Client: Which surface of the target, a YrhB domain-containing protein from Spirosoma, does this nanobody cover?

Target: MKTAVLYAFLIITCQSVKKHPTSKMTQQEARTIALEYMKTLDLDKPGEHFVIIDSKIIEKSYAWVFPITTEMHNKTGDIKYAVPGVGPIIVDRQHRTAHIAPTSVPIETYLKYYEDQLKKP

Starting nanobody: QVQLQESGGGLVQAGGSLRLSCTTSGLIDPLFIMSWFRQAPGEEREFVGAIELVTDKTDYADSVKGRFTISRDNAKNTFYLQMNSLKTEDTAVYYCAAGTTDYLRRARRYDYWGQGTQVTVSS

Folding the sequences together gives this model.
């Protein structure tokens, strides 16, 4: 009797694990979402074409993080081309949505806040 | 899509207190800032106060500072405006408003607004 109950519990646990597919969103899939989202922000102005900073992309279990800057800043490193107040693009790996992070807090602080929001019922 | 619903308005005597609530639902976009505005008949909409949700930093209009307090209950997705030492000049429709992180690149600071709740302060 007790042995059968323990066995049934283990079977239920295994079935639950199989029902929760892992987020397999690749960097390239996330990059495509980020680029489409950037178009909605209407960021480009004469001399201010925005691009992803490939060397600074961050992967988290819940999101891909794409820092962005102007093409001229990315190519030259010259701060006169930088545009302050434009944070990285966050791509949610499960919901496949995008938003821009604020620059008023460190990115790690924002990512903790965002992860905590994902846990709310 | 974010939906905001105010409650807690009503009639109160001068010197009294009232607490307004703003409940959020339908959260697709992460919210960054929550605020209260008010509008008396024939007047422009006036900023009352705001809270930044990452840091809990608050800011208040000079006319309400020291009398009004913004707080929140994350478990209930609810934001509060505690109004103390009420004056007849505080009579207005009070609105809850919410902004997302992308307001920094768009023309609009607050993307979502409630319908308002009436507060009337009698002498």
């Amino acid at each position: 009797m007790k042995t059968a109950v323990l066995y049934a519990f283990l079977i239920i646990t295994c079935q639950s694990v199989k029902k929760h597919p892992t987020s397999k969103m690749t960097q390239q899939e996330a990059r495509t979402i980020a680029l489409e989202y950037m178009k909605t922000l209407d960021l480009d102005k004469p001399g201010e074409h925005f691009v992803i900073i490939d060397s600074k992309i961050i992967e988290k279990s819940y999101a891909w993080v794409f820092p962005i800057t102007t093409e001229m800043h990315n190519k030259t490193g010259d701060i006169k081309y930088a545009v302050p107040g434009v944070g990285p693009i966050i791509v949610d790996r499960q919901h496949r949505t995008a938003h821009i992070a604020p620059t008023s807090v460190p990115i790690e602080t924002y990512l903790k806040y965002y992860e905590d929001q994902l846990k709310k019922p | 899509q974010v939906q905001l619903q105010e409650s807690g308005g009503g009639l109160v005597q001068a010197g009294g207190s009232l607490r307004l609530s703003c409940t959020t639902s339908g959260l697709i976009d992460p919210l960054f800032i929550m605020s209260w505005f008010r509008q008396a008949p024939g007047e422009e909409r006036e900023f009352v106060g705001a809270i930044e949700l990452v840091t809990d930093k608050t800011d208040y209009a000079d006319s309400v500072k020291g009398r009004f307090t913004i707080s929140r209950d994350n478990a209930k997705n609810t934001f509060y405006l505690q109004m103390n030492s009420l004056k007849t000049e505080d009579t207005a429709v009070y609105y809850c408003a919410a902004g997302t992180t992308d307001y920094l690149r768009r023309a609009r600071r607050y993307d979502y607004w409630g319908q308002g709740t009436q507060v009337t302060v009698s002498s």

Consultant: It covers a tyrosine-bearing helix near the C-terminus and the strand and loop preceding it. All structures and outcomes here are computed predictions, not measurements. Numbering runs sequentially along each chain, without an antibody scheme.

Client: The first design is P30I/T55F. Binder Pro30, in CDR1, rests on target Tyr114, while Thr55, in CDR2, grazes target Val105.

Consultant: The pair is predicted to impair binding severely. No reliable pose emerges, so neither substitution can be singled out.

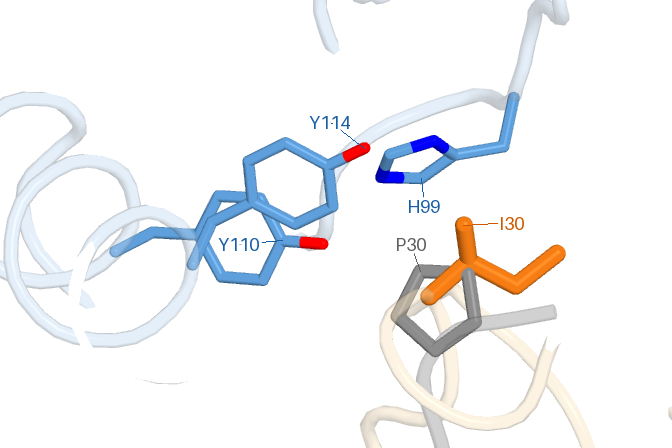
P30I near target His99, Tyr110 and Tyr114, with the old side chain gray, the new one orange and target residues blue. These views use one predicted model apiece and draw its polar contacts as dashes; some don't hold up in repeat predictions, and the text doesn't count them.

Client: What about D29A/P30I? Binder Asp29, beside that proline, has no lasting contact.

Consultant: Predicted binding is greatly improved, and this becomes the baseline. The nanobody shifts: Ala29 nestles against target Tyr114, Gln117 and Leu118, and Ile30 meets target His99. Binder Leu27 and Thr100 gain contacts while CDR2 loosens. A methyl group plausibly suits this largely nonpolar helix patch better than a carboxylate, though the substitutions may work together.

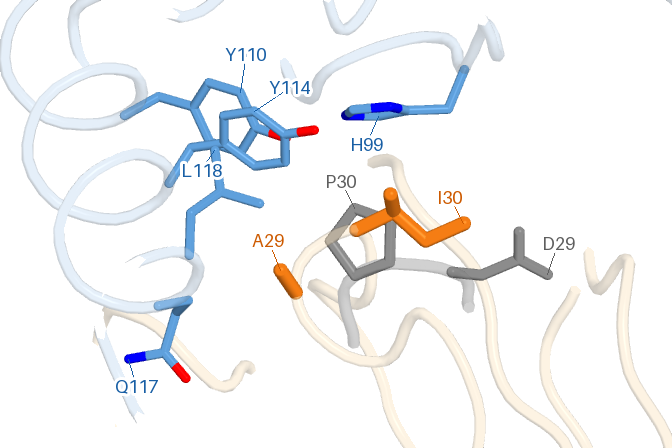
D29A/P30I with target His99, Tyr110, Tyr114, Gln117 and Leu118.

Client: And I30L/L31F? Binder Ile30 lies on target His99, and Leu31 brushes target Tyr113.

Consultant: This is a much poorer predicted binder, with no dependable placement. Altered branching or added bulk may disturb CDR1.

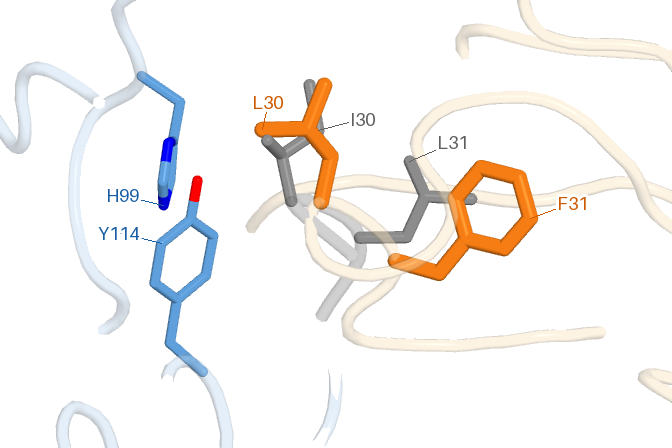
I30L/L31F near target His99 and Tyr114.

Client: A29S/E52Q changes the alanine against the target helix and CDR2's Glu52, which skims target Ser104.

Consultant: Predicted binding is sharply reduced, and the pose is uncertain. A hydroxyl at 29 might be costly to bury, but Gln52 could also be responsible.

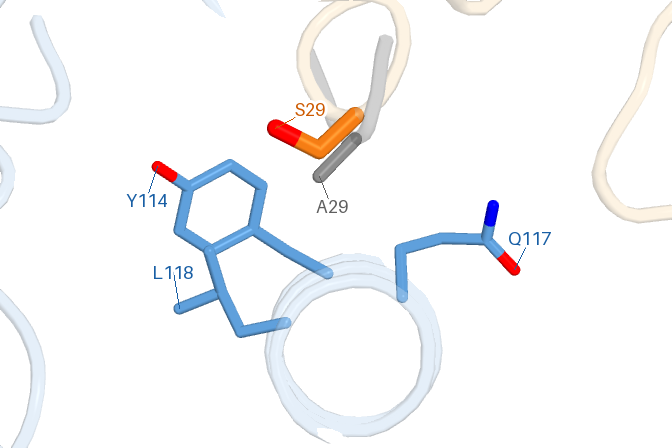
A29S beside target Tyr114, Gln117 and Leu118.

Client: How about A29T/T100S? Besides that alanine, it replaces CDR3's Thr100, which touches target His99 and hydrogen-bonds to target Ile100's backbone.

Consultant: It is predicted to be very damaging, leaving no trustworthy pose. Threonine may crowd the helix, while serine keeps a hydroxyl but gives up a methyl useful for packing.

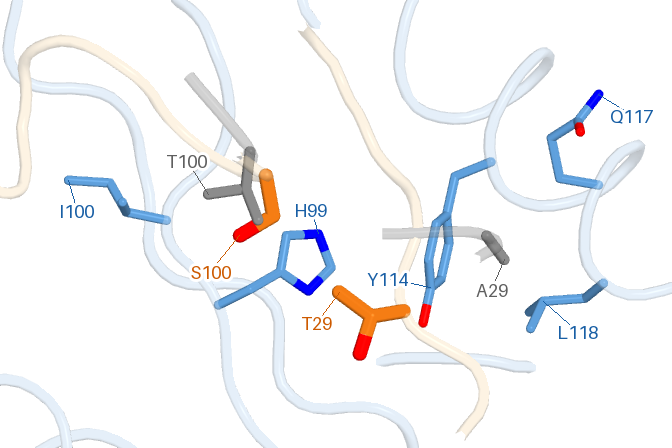
A29T/T100S overlaid on the baseline pose, with target His99, Ile100, Tyr114, Gln117 and Leu118.

Client: In L27D/F32Y, CDR1's Leu27 starts against target His95, and Phe32 against target Pro102.

Consultant: Predicted binding is heavily reduced, with no settled arrangement. Both substitutions add polarity at packing contacts, which may make shedding water harder.

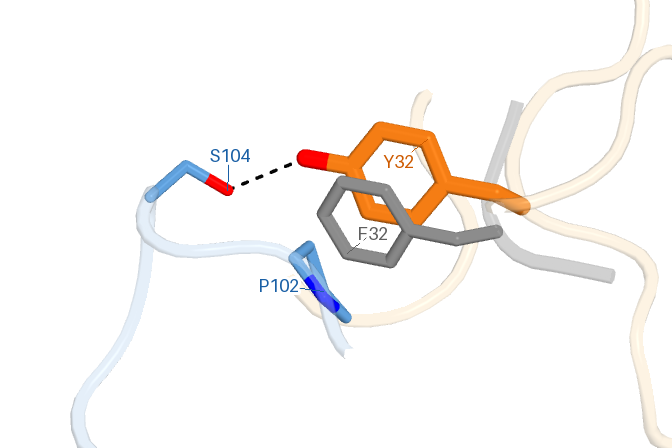
F32Y near target Pro102 and Ser104.

Client: F32L/L53F changes that same phenylalanine, plus CDR2's Leu53, which only just reaches target Tyr113.

Consultant: The result is a far poorer predicted binder that cannot be placed reliably. Aromatic rings stack well on proline, so losing Phe32 may matter, as may the bulk at 53.

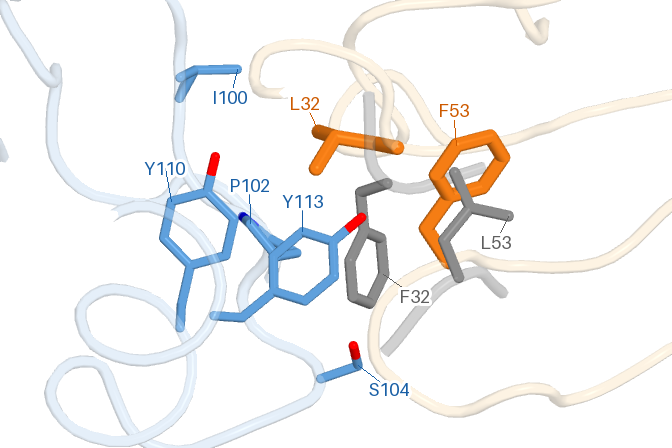
F32L/L53F with target Ile100, Pro102, Ser104, Tyr110 and Tyr113.

Client: What of T55F/D56G in CDR2? Thr55 grazes target Val105, and Asp56 has no regular partner.

Consultant: This is predicted to improve binding and becomes the baseline. Phe55 and binder Val54 now both press on target Val105, while Gly56 stays free. The ring probably covers more nonpolar surface, perhaps helped by glycine's flexibility. T55F and P30I, unfavorable together in the first design, are now both retained, so context matters.

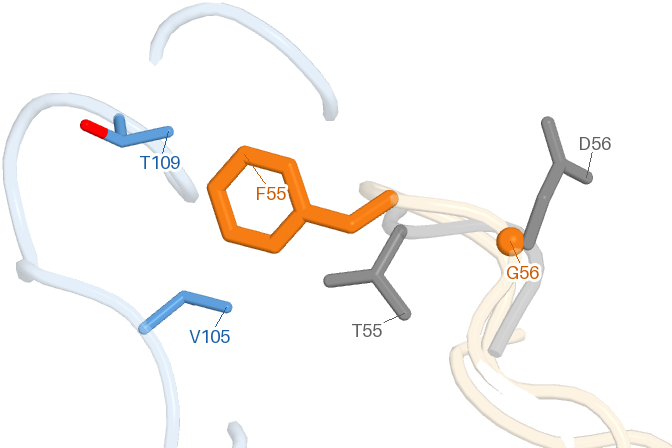
T55F/D56G near target Val105 and Thr109.

Client: Consider L53W/R108Y. Binder Leu53 lightly touches target Tyr113, and CDR3's Arg108 forms salt bridges with target Asp42 and Asp44.

Consultant: These are predicted to impair binding badly, and no convincing pose remains. Tyrosine cannot replace the charge pairing, and tryptophan may be too large.

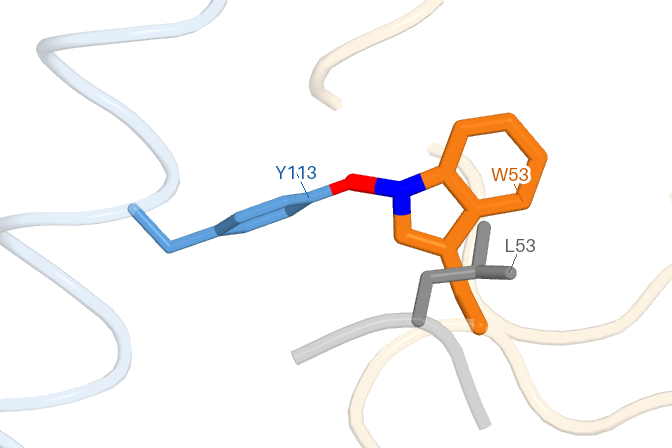
L53W beside target Tyr113.

Client: And L31R/D102T? Binder Leu31 brushes target Tyr113. CDR3's Asp102 lies along target Pro102, Thr103 and Ser104, hydrogen-bonding to the latter two.

Consultant: Predicted binding is much reduced, with the placement unresolved. Threonine may not reproduce the carboxylate's hydrogen bonds, though the new charge at 31 is also a candidate.

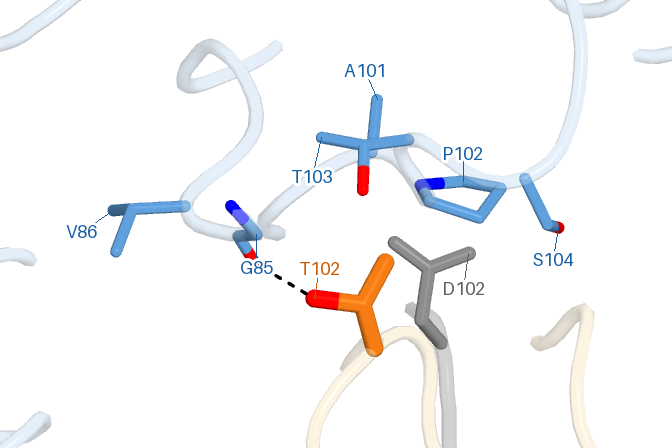
D102T with target Gly85, Val86 and Ala101 through Ser104.

Client: A29V/L31M alters the alanine against target Tyr114, Gln117 and Leu118, along with that same leucine.

Consultant: The combination is predicted to be highly damaging. The pose shifts, and Val29 loses steady contact. Met31 gains a backbone hydrogen bond to target Tyr113, but binder Ile30 leaves target His99 for the helix tyrosines, and binder Thr100 loses its hydrogen bond. With the serine and threonine designs, this suggests little room at 29, although each carries another substitution.

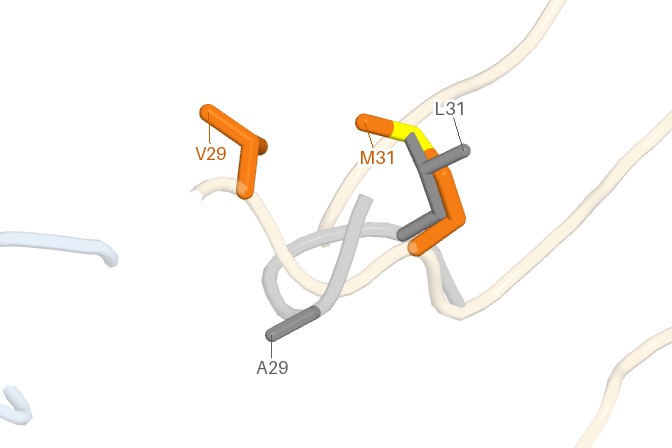
A29V/L31M, with the baseline binder overlaid on the variant's pose.

Client: How does V54F/T101I fare? Binder Val54 contacts target Val105 and Tyr113. Binder Thr101 rests on target Ile100 and hydrogen-bonds to target Ala101's backbone.

Consultant: It is a far weaker predicted binder, lacking a credible pose. Isoleucine has no hydroxyl for that bond, and phenylalanine may overfill valine's space.

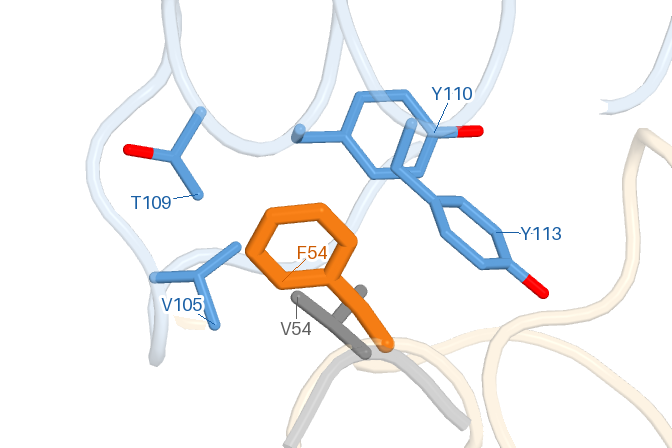
V54F overlaid on the baseline pose, with target Val105, Thr109, Tyr110 and Tyr113.

Client: I30S/T101S changes that threonine and the isoleucine on target His99.

Consultant: Predicted binding is reduced, though not drastically. Both serines keep their predecessors' contacts, including the hydrogen bond. Smaller side chains presumably bury less surface.

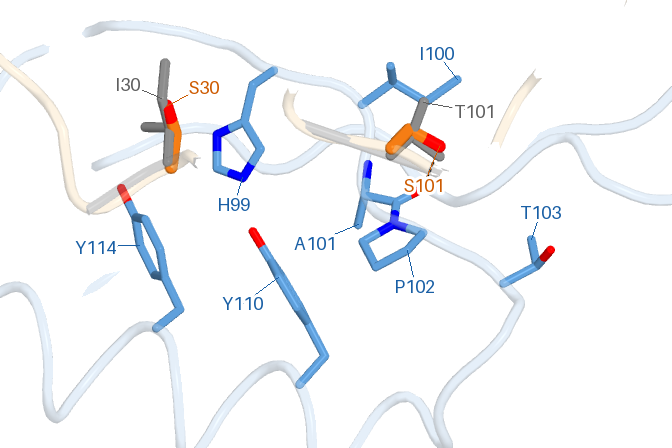
I30S/T101S with target His99 through Thr103, Tyr110 and Tyr114.

Client: What about L53M/T100H? Binder Leu53 skims target Tyr113, and Thr100 engages target His99 and Ile100's backbone.

Consultant: This is predicted to impair binding strongly. Met53 settles on target Tyr113, and His100 hydrogen-bonds to target Tyr37 while still touching His99. However, the bond to target Ile100 disappears, as do binder Thr101's contacts and Arg108's bridge to target Asp42. The larger ring may displace CDR3.

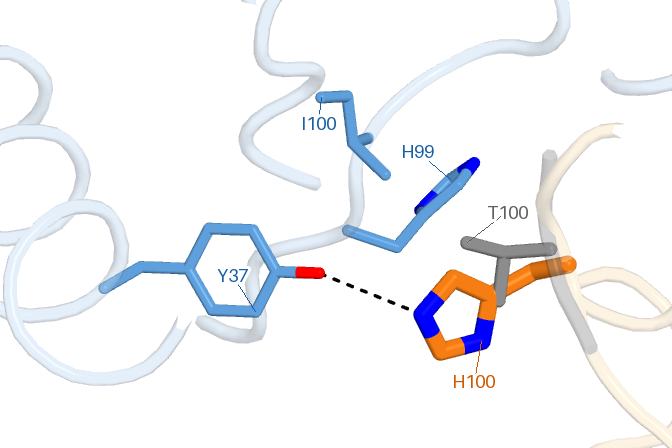
T100H with target Tyr37, His99 and Ile100.

Client: Y103R/R109K is in CDR3. Tyr103 has no steady partner, and Arg109 forms a salt bridge with target Asp44.

Consultant: The pair is predicted to be advantageous and becomes the baseline. Arg103 merely grazes target Gly85, and Lys109 target Leu41, without the salt bridge. Binder Leu104, Thr101 and Leu53 gain packing on target Leu41, Pro102 and Tyr113, respectively, while binder Asp102 lets go of target Pro102 and Thr103. The benefit may be indirect, since the new side chains' contacts don't explain it.

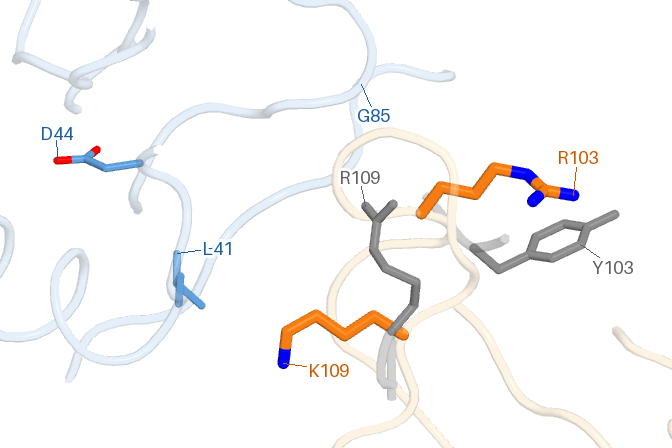
Y103R/R109K near target Leu41, Asp44 and Gly85.

Client: And T100R/R105Q? Binder Thr100 still holds the target strand. Binder Arg105 pairs with target Glu48, hydrogen-bonds to the backbones of target Leu43 and Gly85, and lies against target Val83 and the like-charged Lys45.

Consultant: Predicted binding is greatly reduced, and no pose is dependable. Glutamine forfeits the salt bridge, and arginine may not fit at 100.

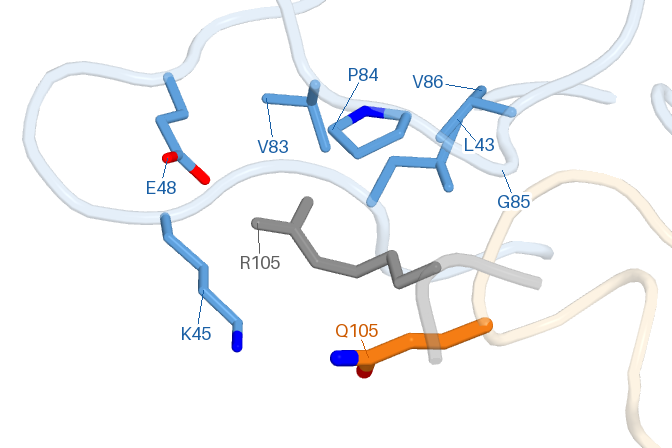
R105Q overlaid on the baseline pose, with target Leu43, Lys45, Glu48 and Val83 through Val86.

Client: Which design is best overall?

Consultant: The one carrying D29A/P30I/T55F/D56G/Y103R/R109K, a far better predicted binder than the start, with a confidently modelled interface.

Its sequence: QVQLQESGGGLVQAGGSLRLSCTTSGLIAILFIMSWFRQAPGEEREFVGAIELVFGKTDYADSVKGRFTISRDNAKNTFYLQMNSLKTEDTAVYYCAAGTTDRLRRARKYDYWGQGTQVTVSS

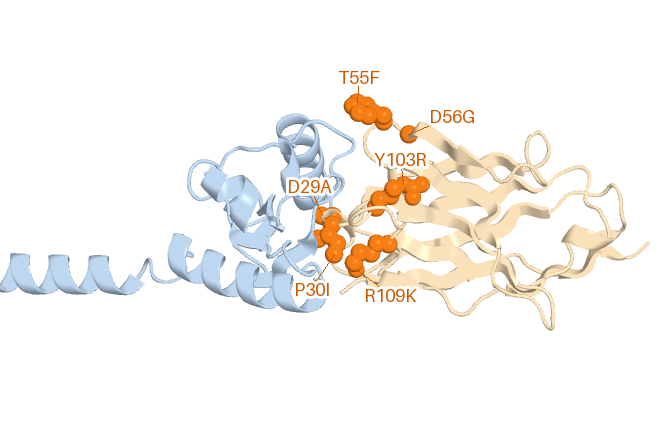
The final complex, with the target pale blue, the binder pale orange and the substituted side chains as orange spheres.

Client: So what does this target want from a binder?

Consultant: The predictions favor nonpolar packing around a hydrogen-bonded center. In CDR1, that means a small Ala29 against the target's Tyr114 patch, with Leu27, Ile30 and Phe32 on target His95, His99 and Pro102, respectively. In CDR2, hydrophobic Leu53, Val54 and Phe55 cover target Val105, Thr109 and Tyr113.

In CDR3, they favor compact hydroxyl-bearing threonines at 100 and 101 for the target's backbone, Asp102 for target Ser104, Leu104 on target Leu41 and Leu43, and a long, positive Arg105 reaching target Glu48.

They disfavor enlarging binder positions 29, 53, 54 or 100, making CDR1's packing residues polar, and removing CDR3's hydrogen-bonding groups or Arg105's charge. Because substitutions come in pairs, each single-position preference remains an inference.